Interviewer: The binder covers a surface of an archaeal ArsR family transcriptional regulator where hydrophobic patches lie among charged side chains.

The target sequence is: MEQKSLLLRLTGDMPLFRIIDFLVENKGMDFTKTDISEGAEISRASLFNCWKELELHGIVKVTRQFGKTKLYTLNSKSLITKRILDLEKALISEALEMASPDLDNNVPVKKGLLLNA

The starting minibinder, 72 residues long, is: EEIRTRLTNRLARKKSMMTRVAFRDAGMGGPEHEPEIQAVIEVARQAVQRLRERIFNGSRAAMKELRDQFDA

The predicted pose of the binder on its target:
């Protein structure tokens, strides 16, 4: 069953944003580039094409290196990353409010309260 | 319902990735460990499904549990 994330529904389903969505969802963990391409469900070629843009805006950083293999994580110190995290938090907060039961209709001005009273 | 499904599916995906990263960091990330990784992931998936059912049935405690997962 195809389910787009809240972020991808807003930005569009593009490889660059698939990478960002994967890293934001899994904030605090690090990954190889292969892990990122698999988790974001994009080709290695698409990852390669996007990687310079991610580095340009400071969205990724290296955490560990084993020989030639580097591990990367979301760079939470970057201004761009912080604004992306703020956006994601706002989307989640909005979704949590929308998921609240209608039985909280005791708040004034809801039309459902008038129909049920 | 679609919004509740999106939020709980996101939670399940995060728990699955946390499992894989934990096995990787323990040196147990090779393909010989995949059956055990999948078993742990399935336990987590079932727990998220039970949370989704409680939320569908109107449990406020379950809804608070969901909110707490995203505040961490």
């Amino acid at each position: 069953m195809e389910q787009k994330s809240l972020l991808l529904r807003l930005t569009g389903d593009m490889p660059l944003f698939r990478i960002i969505d994967f890293l934001v969802e899994n904030k605090g963990m690090d990954f190889t580039k292969t892990d990122i391409s698999e988790g974001a469900e994009i080709s290695r070629a698409s990852l390669f094409n996007c990687w310079k843009e991610l580095e340009l805006h400071g969205i990724v950083k290296v955490t560990r290196q084993f020989g030639k293999t580097k591990l990367y994580t979301l760079n939470s110190k970057s201004l761009i990353t912080k604004r992306i995290l703020d956006l994601e938090k706002a989307l989640i907060s909005e979704a949590l409010e929308m998921a609240s039961p209608d039985l909280d209709n005791n708040v004034p001005v809801k039309k459902g309260l008038l129909l049920n009273a | 319902e679609e919004i509740r499904t999106r939020l709980t599916n996101r939670l399940a995906r995060k728990k699955s990735m946390m499992t894989r990263v934990a096995f990787r960091d323990a040196g147990m990330g090779g393909p010989e460990h995949e059956p055990e990784i999948q078993a742990v992931i399935e336990v987590a998936r079932q727990a998220v499904q039970r949370l989704r059912e409680r939320i569908f049935n109107g449990s406020r405690a379950a809804m608070k549990e969901l909110r707490d997962q995203f505040d961490a």

How do they meet?

Designer: The binder's first helix runs across this surface, and its third helix rests against target I92, L96 and A99. All structures and binding effects here are inferred by computation, not observed.

Interviewer: Take binder R to I at position 4. The arginine touches target A99 and hydrogen-bonds to its backbone.

Designer: That is a predicted gain, and it becomes the baseline, the design that subsequent mutations build on. Isoleucine still touches A99, while binder L7 gains target I92 and binder R10 pairs with target D21. A compact hydrophobic residue may seat the helix better.

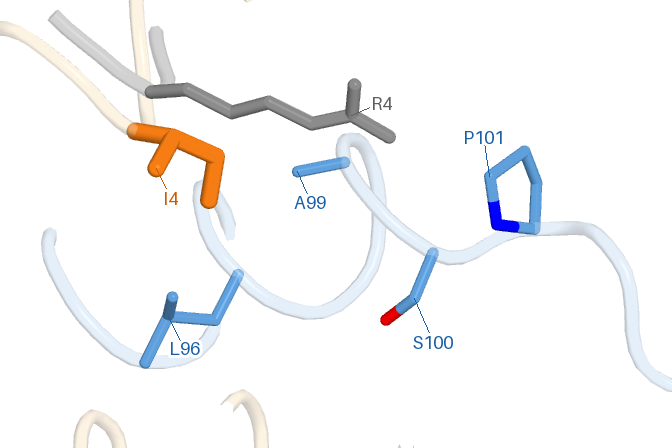
R to I at position 4, with the old side chain gray, the new one orange, and target L96, A99, S100 and P101 blue. Each close-up shows one of several predicted models, with close polar atoms joined by dashes; the text counts only contacts that most of the models share.

Interviewer: What about R to E at position 24? The arginine bonds to target D30 through both side chain and backbone, near target R64.

Designer: The variant ranks far lower, with no reliable placement. Glutamate probably turns attraction to D30 into repulsion.

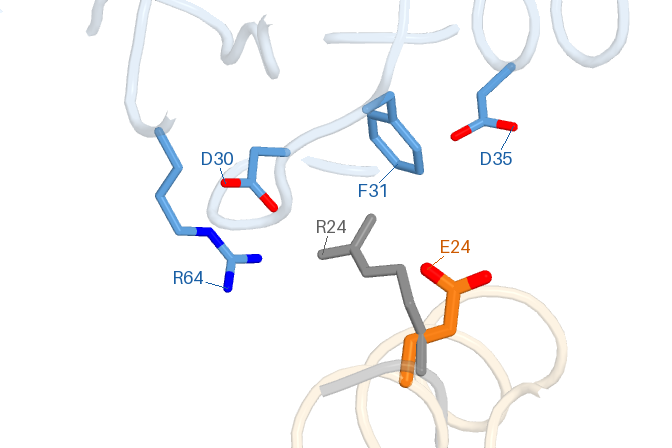
R to E at position 24, overlaid on the baseline pose, with target D30 and R64.

Interviewer: And E to N at position 2 with L to F at position 7? The glutamate grazes target Q3; the leucine meets target I92 and L96.

Designer: Predicted binding is essentially unchanged, so the baseline stays. Asparagine has no stable partner, phenylalanine adds target L6 and A95, and binder R10 loses its salt bridges to target D21 and E25. Gains and losses may cancel.

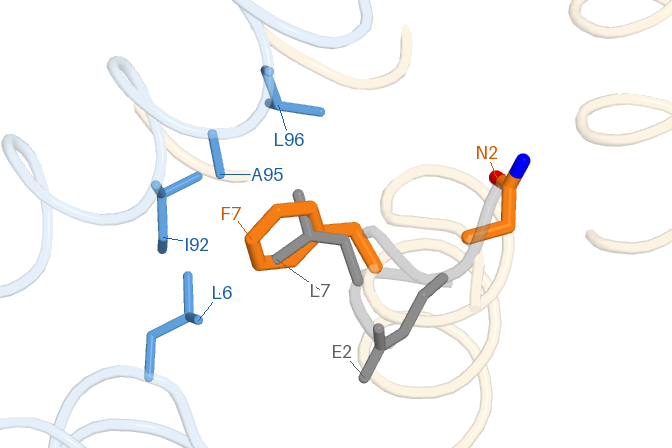
E to N at position 2 and L to F at position 7, with target L6, I92, A95 and L96.

Interviewer: Consider R to H at position 10 with F to I at position 70. The arginine pairs with target D21, E25 and E88; the phenylalanine touches target I92.

Designer: This is a large predicted loss, and the pose is uncertain. Histidine, shorter and mostly neutral, probably serves that acidic cluster poorly, though either mutation could contribute.

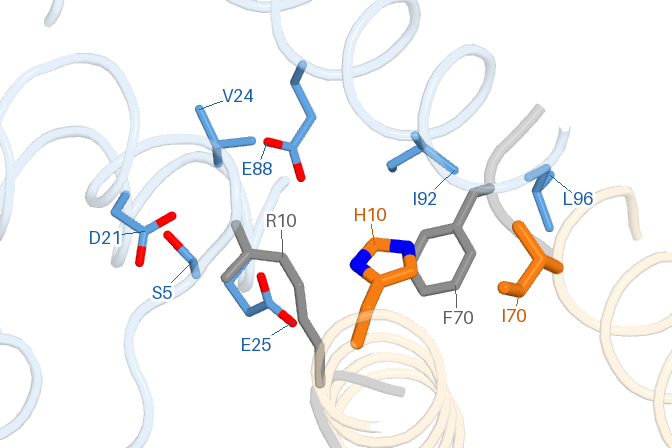
R to H at position 10 and F to I at position 70, with target D21, E25, E88 and I92.

Interviewer: Suppose R to E at position 6 joins R to Y at position 10, facing those acids. Binder R6 touches target Q3 and L6 and hydrogen-bonds to the target's K4 backbone, near its R9.

Designer: Together they are predicted to impair binding severely. No dependable pose emerges. Glutamate might suit R9, but tyrosine cannot replace the salt bridges at position 10.

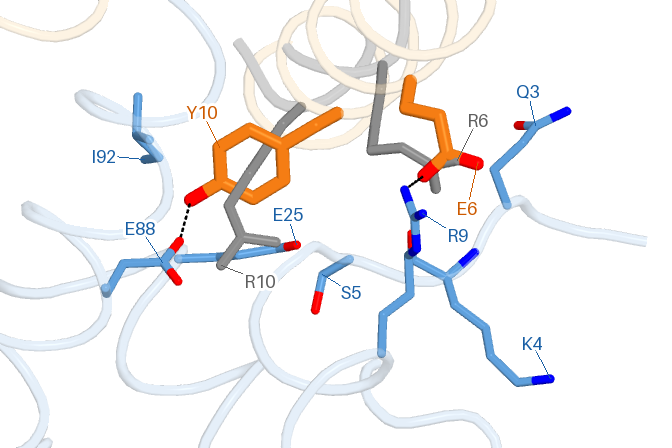
R to E at position 6 and R to Y at position 10, with target K4, R9, E25 and E88.

Interviewer: How about R to L at position 6, replacing that same arginine, with K to M at position 14? The lysine only brushes target E25, N26 and M29.

Designer: The pair ranks far lower. Leucine retains only target L6, and methionine lies against target E25. Losing positive charge near E25 may matter, but this variant cannot separate the mutations.

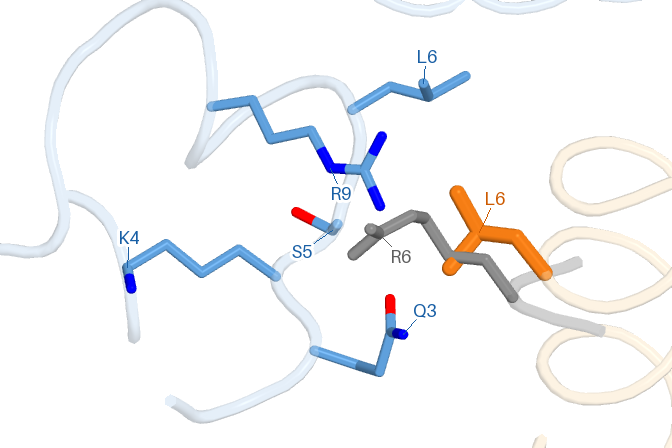
R to L at position 6, with target Q3, K4, L6 and R9.

Interviewer: What does R to E at position 67 do? The arginine leans on target L96.

Designer: It ranks about level and is not kept. Glutamate holds L96 and hydrogen-bonds to target S93, while binder L66 loses L96. Charge seems to matter little here.

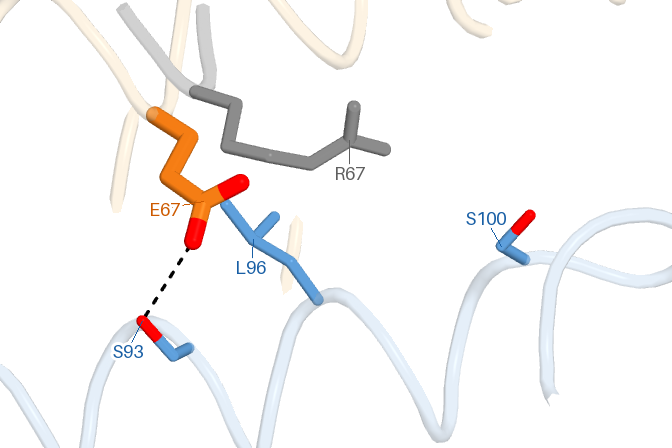
R to E at position 67, with target S93, L96 and S100.

Interviewer: And D to Q at position 25? The aspartate forms a salt bridge with target R64, close to target D30.

Designer: A large predicted loss follows, leaving no trustworthy contacts. Neutral glutamine presumably forfeits the attraction to R64.

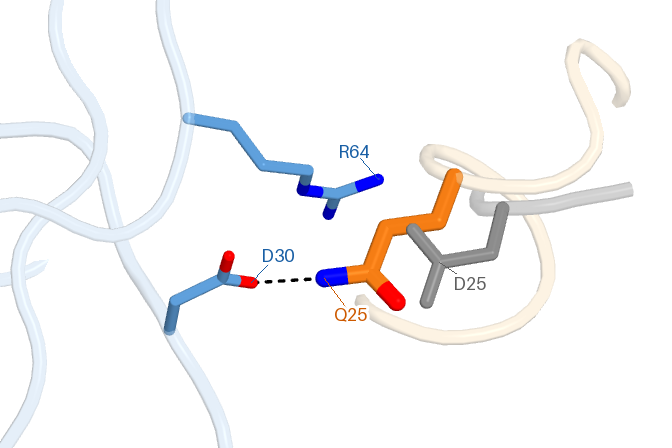
D to Q at position 25, with target D30 and R64.

Interviewer: Take R to N at position 10 with D to N at position 25, changing the partners of the target's acidic cluster and its R64.

Designer: This ranks far lower, with the binder's placement unresolved. Both sites lose their charge, a plausible cause, though their shares are unknown.

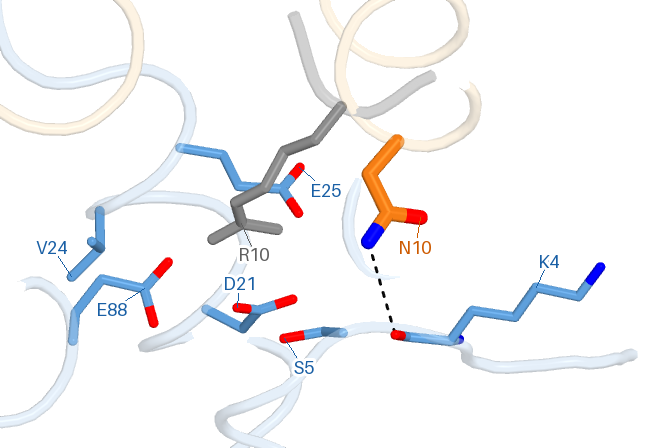
R to N at position 10, with target D21, E25 and E88.

Interviewer: What of D to E at position 25, again replacing the aspartate paired with target R64?

Designer: It is predicted to impair binding greatly, and no pose is convincing. Since the charge is preserved, aspartate's shorter reach may matter too.

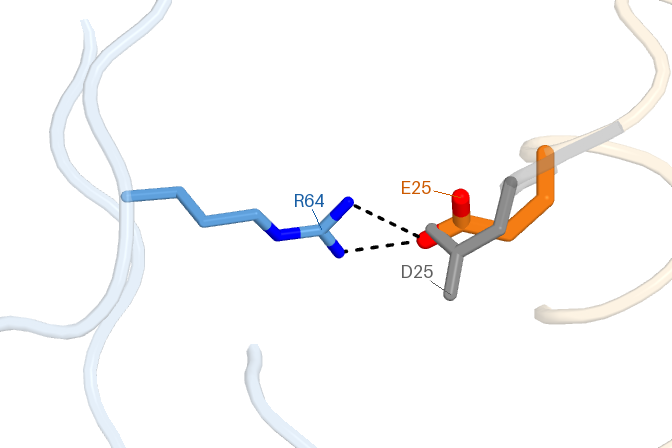
D to E at position 25, with target R64.

Interviewer: Then R to S at position 6 with R to I at position 10? Those arginines meet the target's N-terminal stretch and acidic cluster, respectively.

Designer: The predicted loss is large, with no clear docking arrangement. Isoleucine likely leaves the acids without a partner, although serine may also cost something.

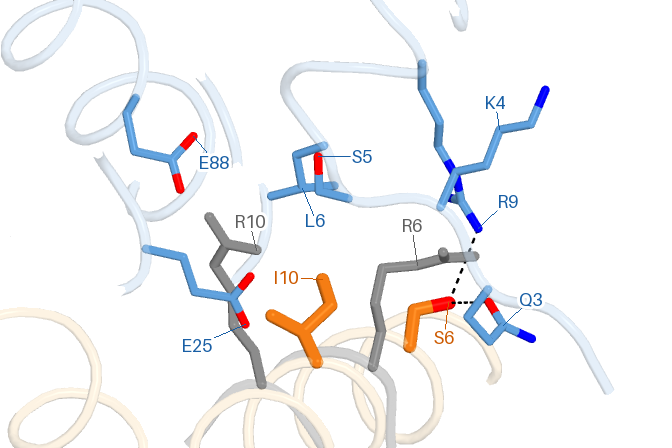
R to S at position 6 and R to I at position 10, with target K4, R9, E25 and E88.

Interviewer: Consider F to Y at position 70 with D to W at position 71. The phenylalanine contacts target I92; the aspartate skims target K89.

Designer: That ranks lower. Tyrosine keeps I92 and tryptophan rests against K89, but binder L66 loses target L96. The added bulk may shift the third helix.

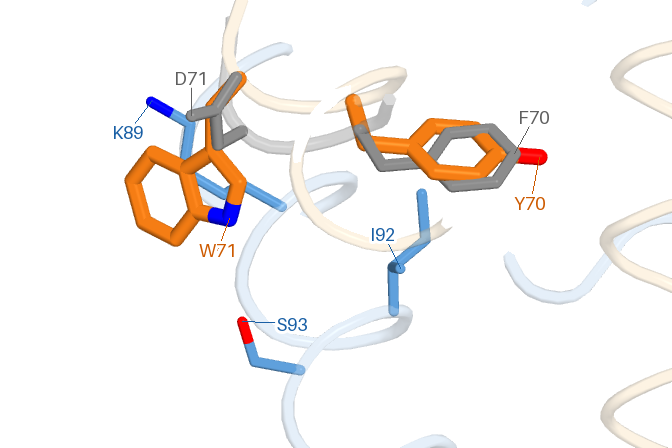
F to Y at position 70 and D to W at position 71, with target K89, I92 and S93.

Interviewer: And R to N at position 10 with R to W at position 67, where the arginines meet the target's acids and its L96?

Designer: The combination is predicted to impair binding sharply and gives no credible pose. Lost salt bridges at position 10 are again suspect, but tryptophan's effect is not isolated.

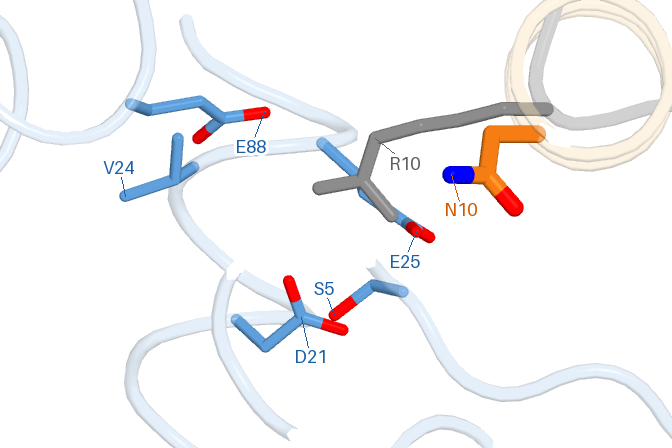
R to N at position 10, with target D21, V24, E25 and E88.

Interviewer: Suppose R to L at position 6 comes with D to Q at position 71. The arginine lies along the target's N-terminus near its R9; the aspartate hardly reaches target K89.

Designer: This brings a predicted gain, and both enter the baseline. Leucine touches target L6, glutamine brushes target K89 and S93, and binder E2 pairs with target R9. Relieving repulsion with R9 may help, though neither mutation earns sole credit. The earlier loss with this leucine now points toward the methionine at position 14.

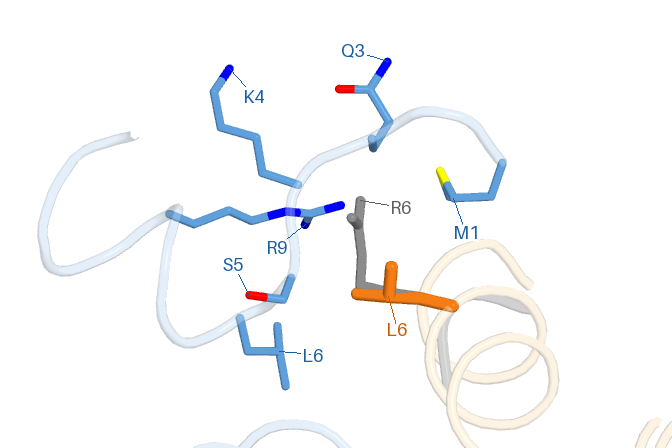
R to L at position 6, with target M1, Q3, L6 and R9.

Interviewer: What about E to N at position 1 with F to L at position 70? The old residues touch target A99 and I92, respectively.

Designer: They are predicted to improve binding, and both carry forward. Asparagine makes no lasting contact, while leucine keeps I92. Binder M63 gains target A99, and binder Q71 settles against target K89, hydrogen-bonding to its backbone. The smaller leucine may let the third helix sit closer, but position 1 could contribute.

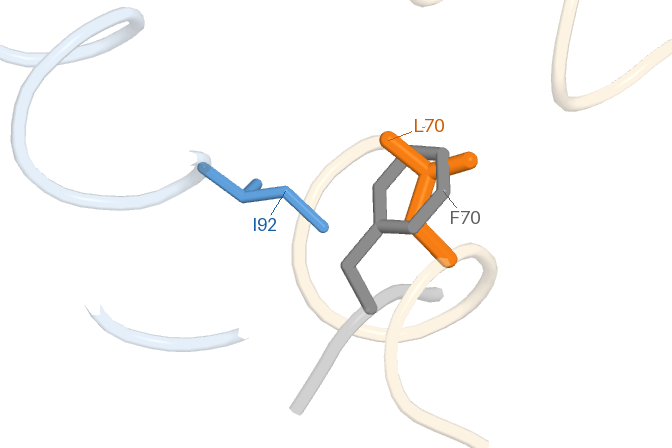
F to L at position 70, with target I92.

Interviewer: And L to K at position 7 with V to I at position 21? The leucine sits against target I92 and L96, the valine against target M29.

Designer: The variant ranks far lower and cannot be placed reliably. Lysine probably pays for bringing charge into a hydrophobic patch; isoleucine might also crowd M29.

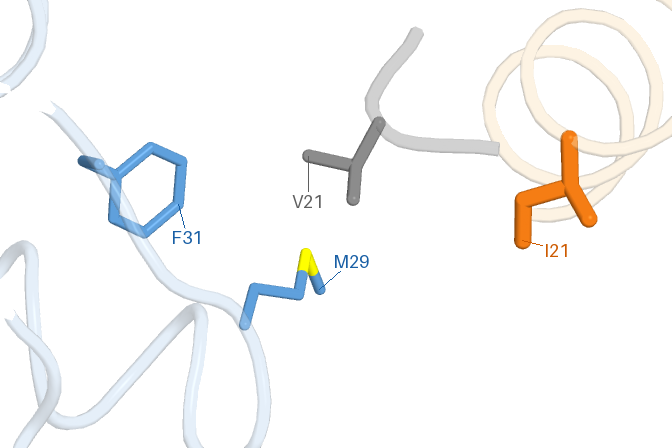
V to I at position 21, overlaid on the baseline pose, with target M29 and F31.

Interviewer: Which design ranks highest overall?

Designer: The one carrying N1, I4, L6, L70 and Q71. It ranks far higher than the start and has a confidently predicted interface.

Its sequence is: NEIITLLTNRLARKKSMMTRVAFRDAGMGGPEHEPEIQAVIEVARQAVQRLRERIFNGSRAAMKELRDQLQA

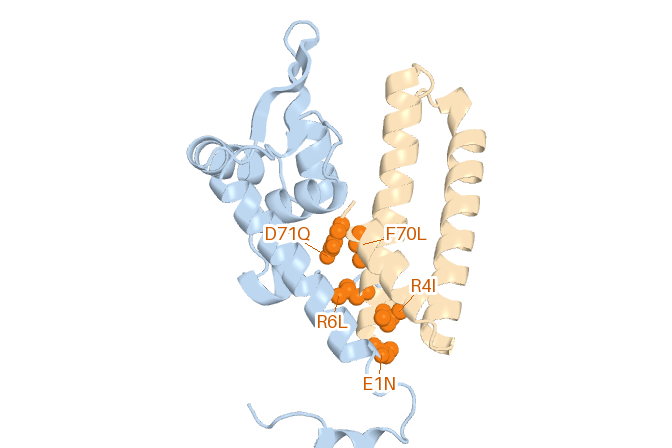
The final complex, with the target pale blue, the binder pale orange, and side chains differing from the start as orange spheres.

Interviewer: So what does this target want from a binder?

Designer: The predictions favor matched charges along the first helix: binder R10 for target D21, E25 and E88, binder R24 for target D30, and binder D25 for target R64. Single mutations support positions 24 and 25, whereas position 10 changes only in pairs. Binder R13 also pairs with target E25, and binder M17 and M18 cover the patch around target M29, but these three are never varied.

Elsewhere, they favor moderately sized hydrophobic side chains: binder I4 on target A99, binder L6 on target L6, and binder L7 and L70 on target I92, with polar Q71 of the binder beside target K89. Position 67 tolerates either charge.

They disfavor reversing the charge at position 24, and replacing aspartate at position 25 even with glutamate. Less certainly, since the evidence comes from paired mutations, they argue against removing positive charge at positions 10 or 14, placing lysine at position 7, and enlarging positions 70 and 71 together.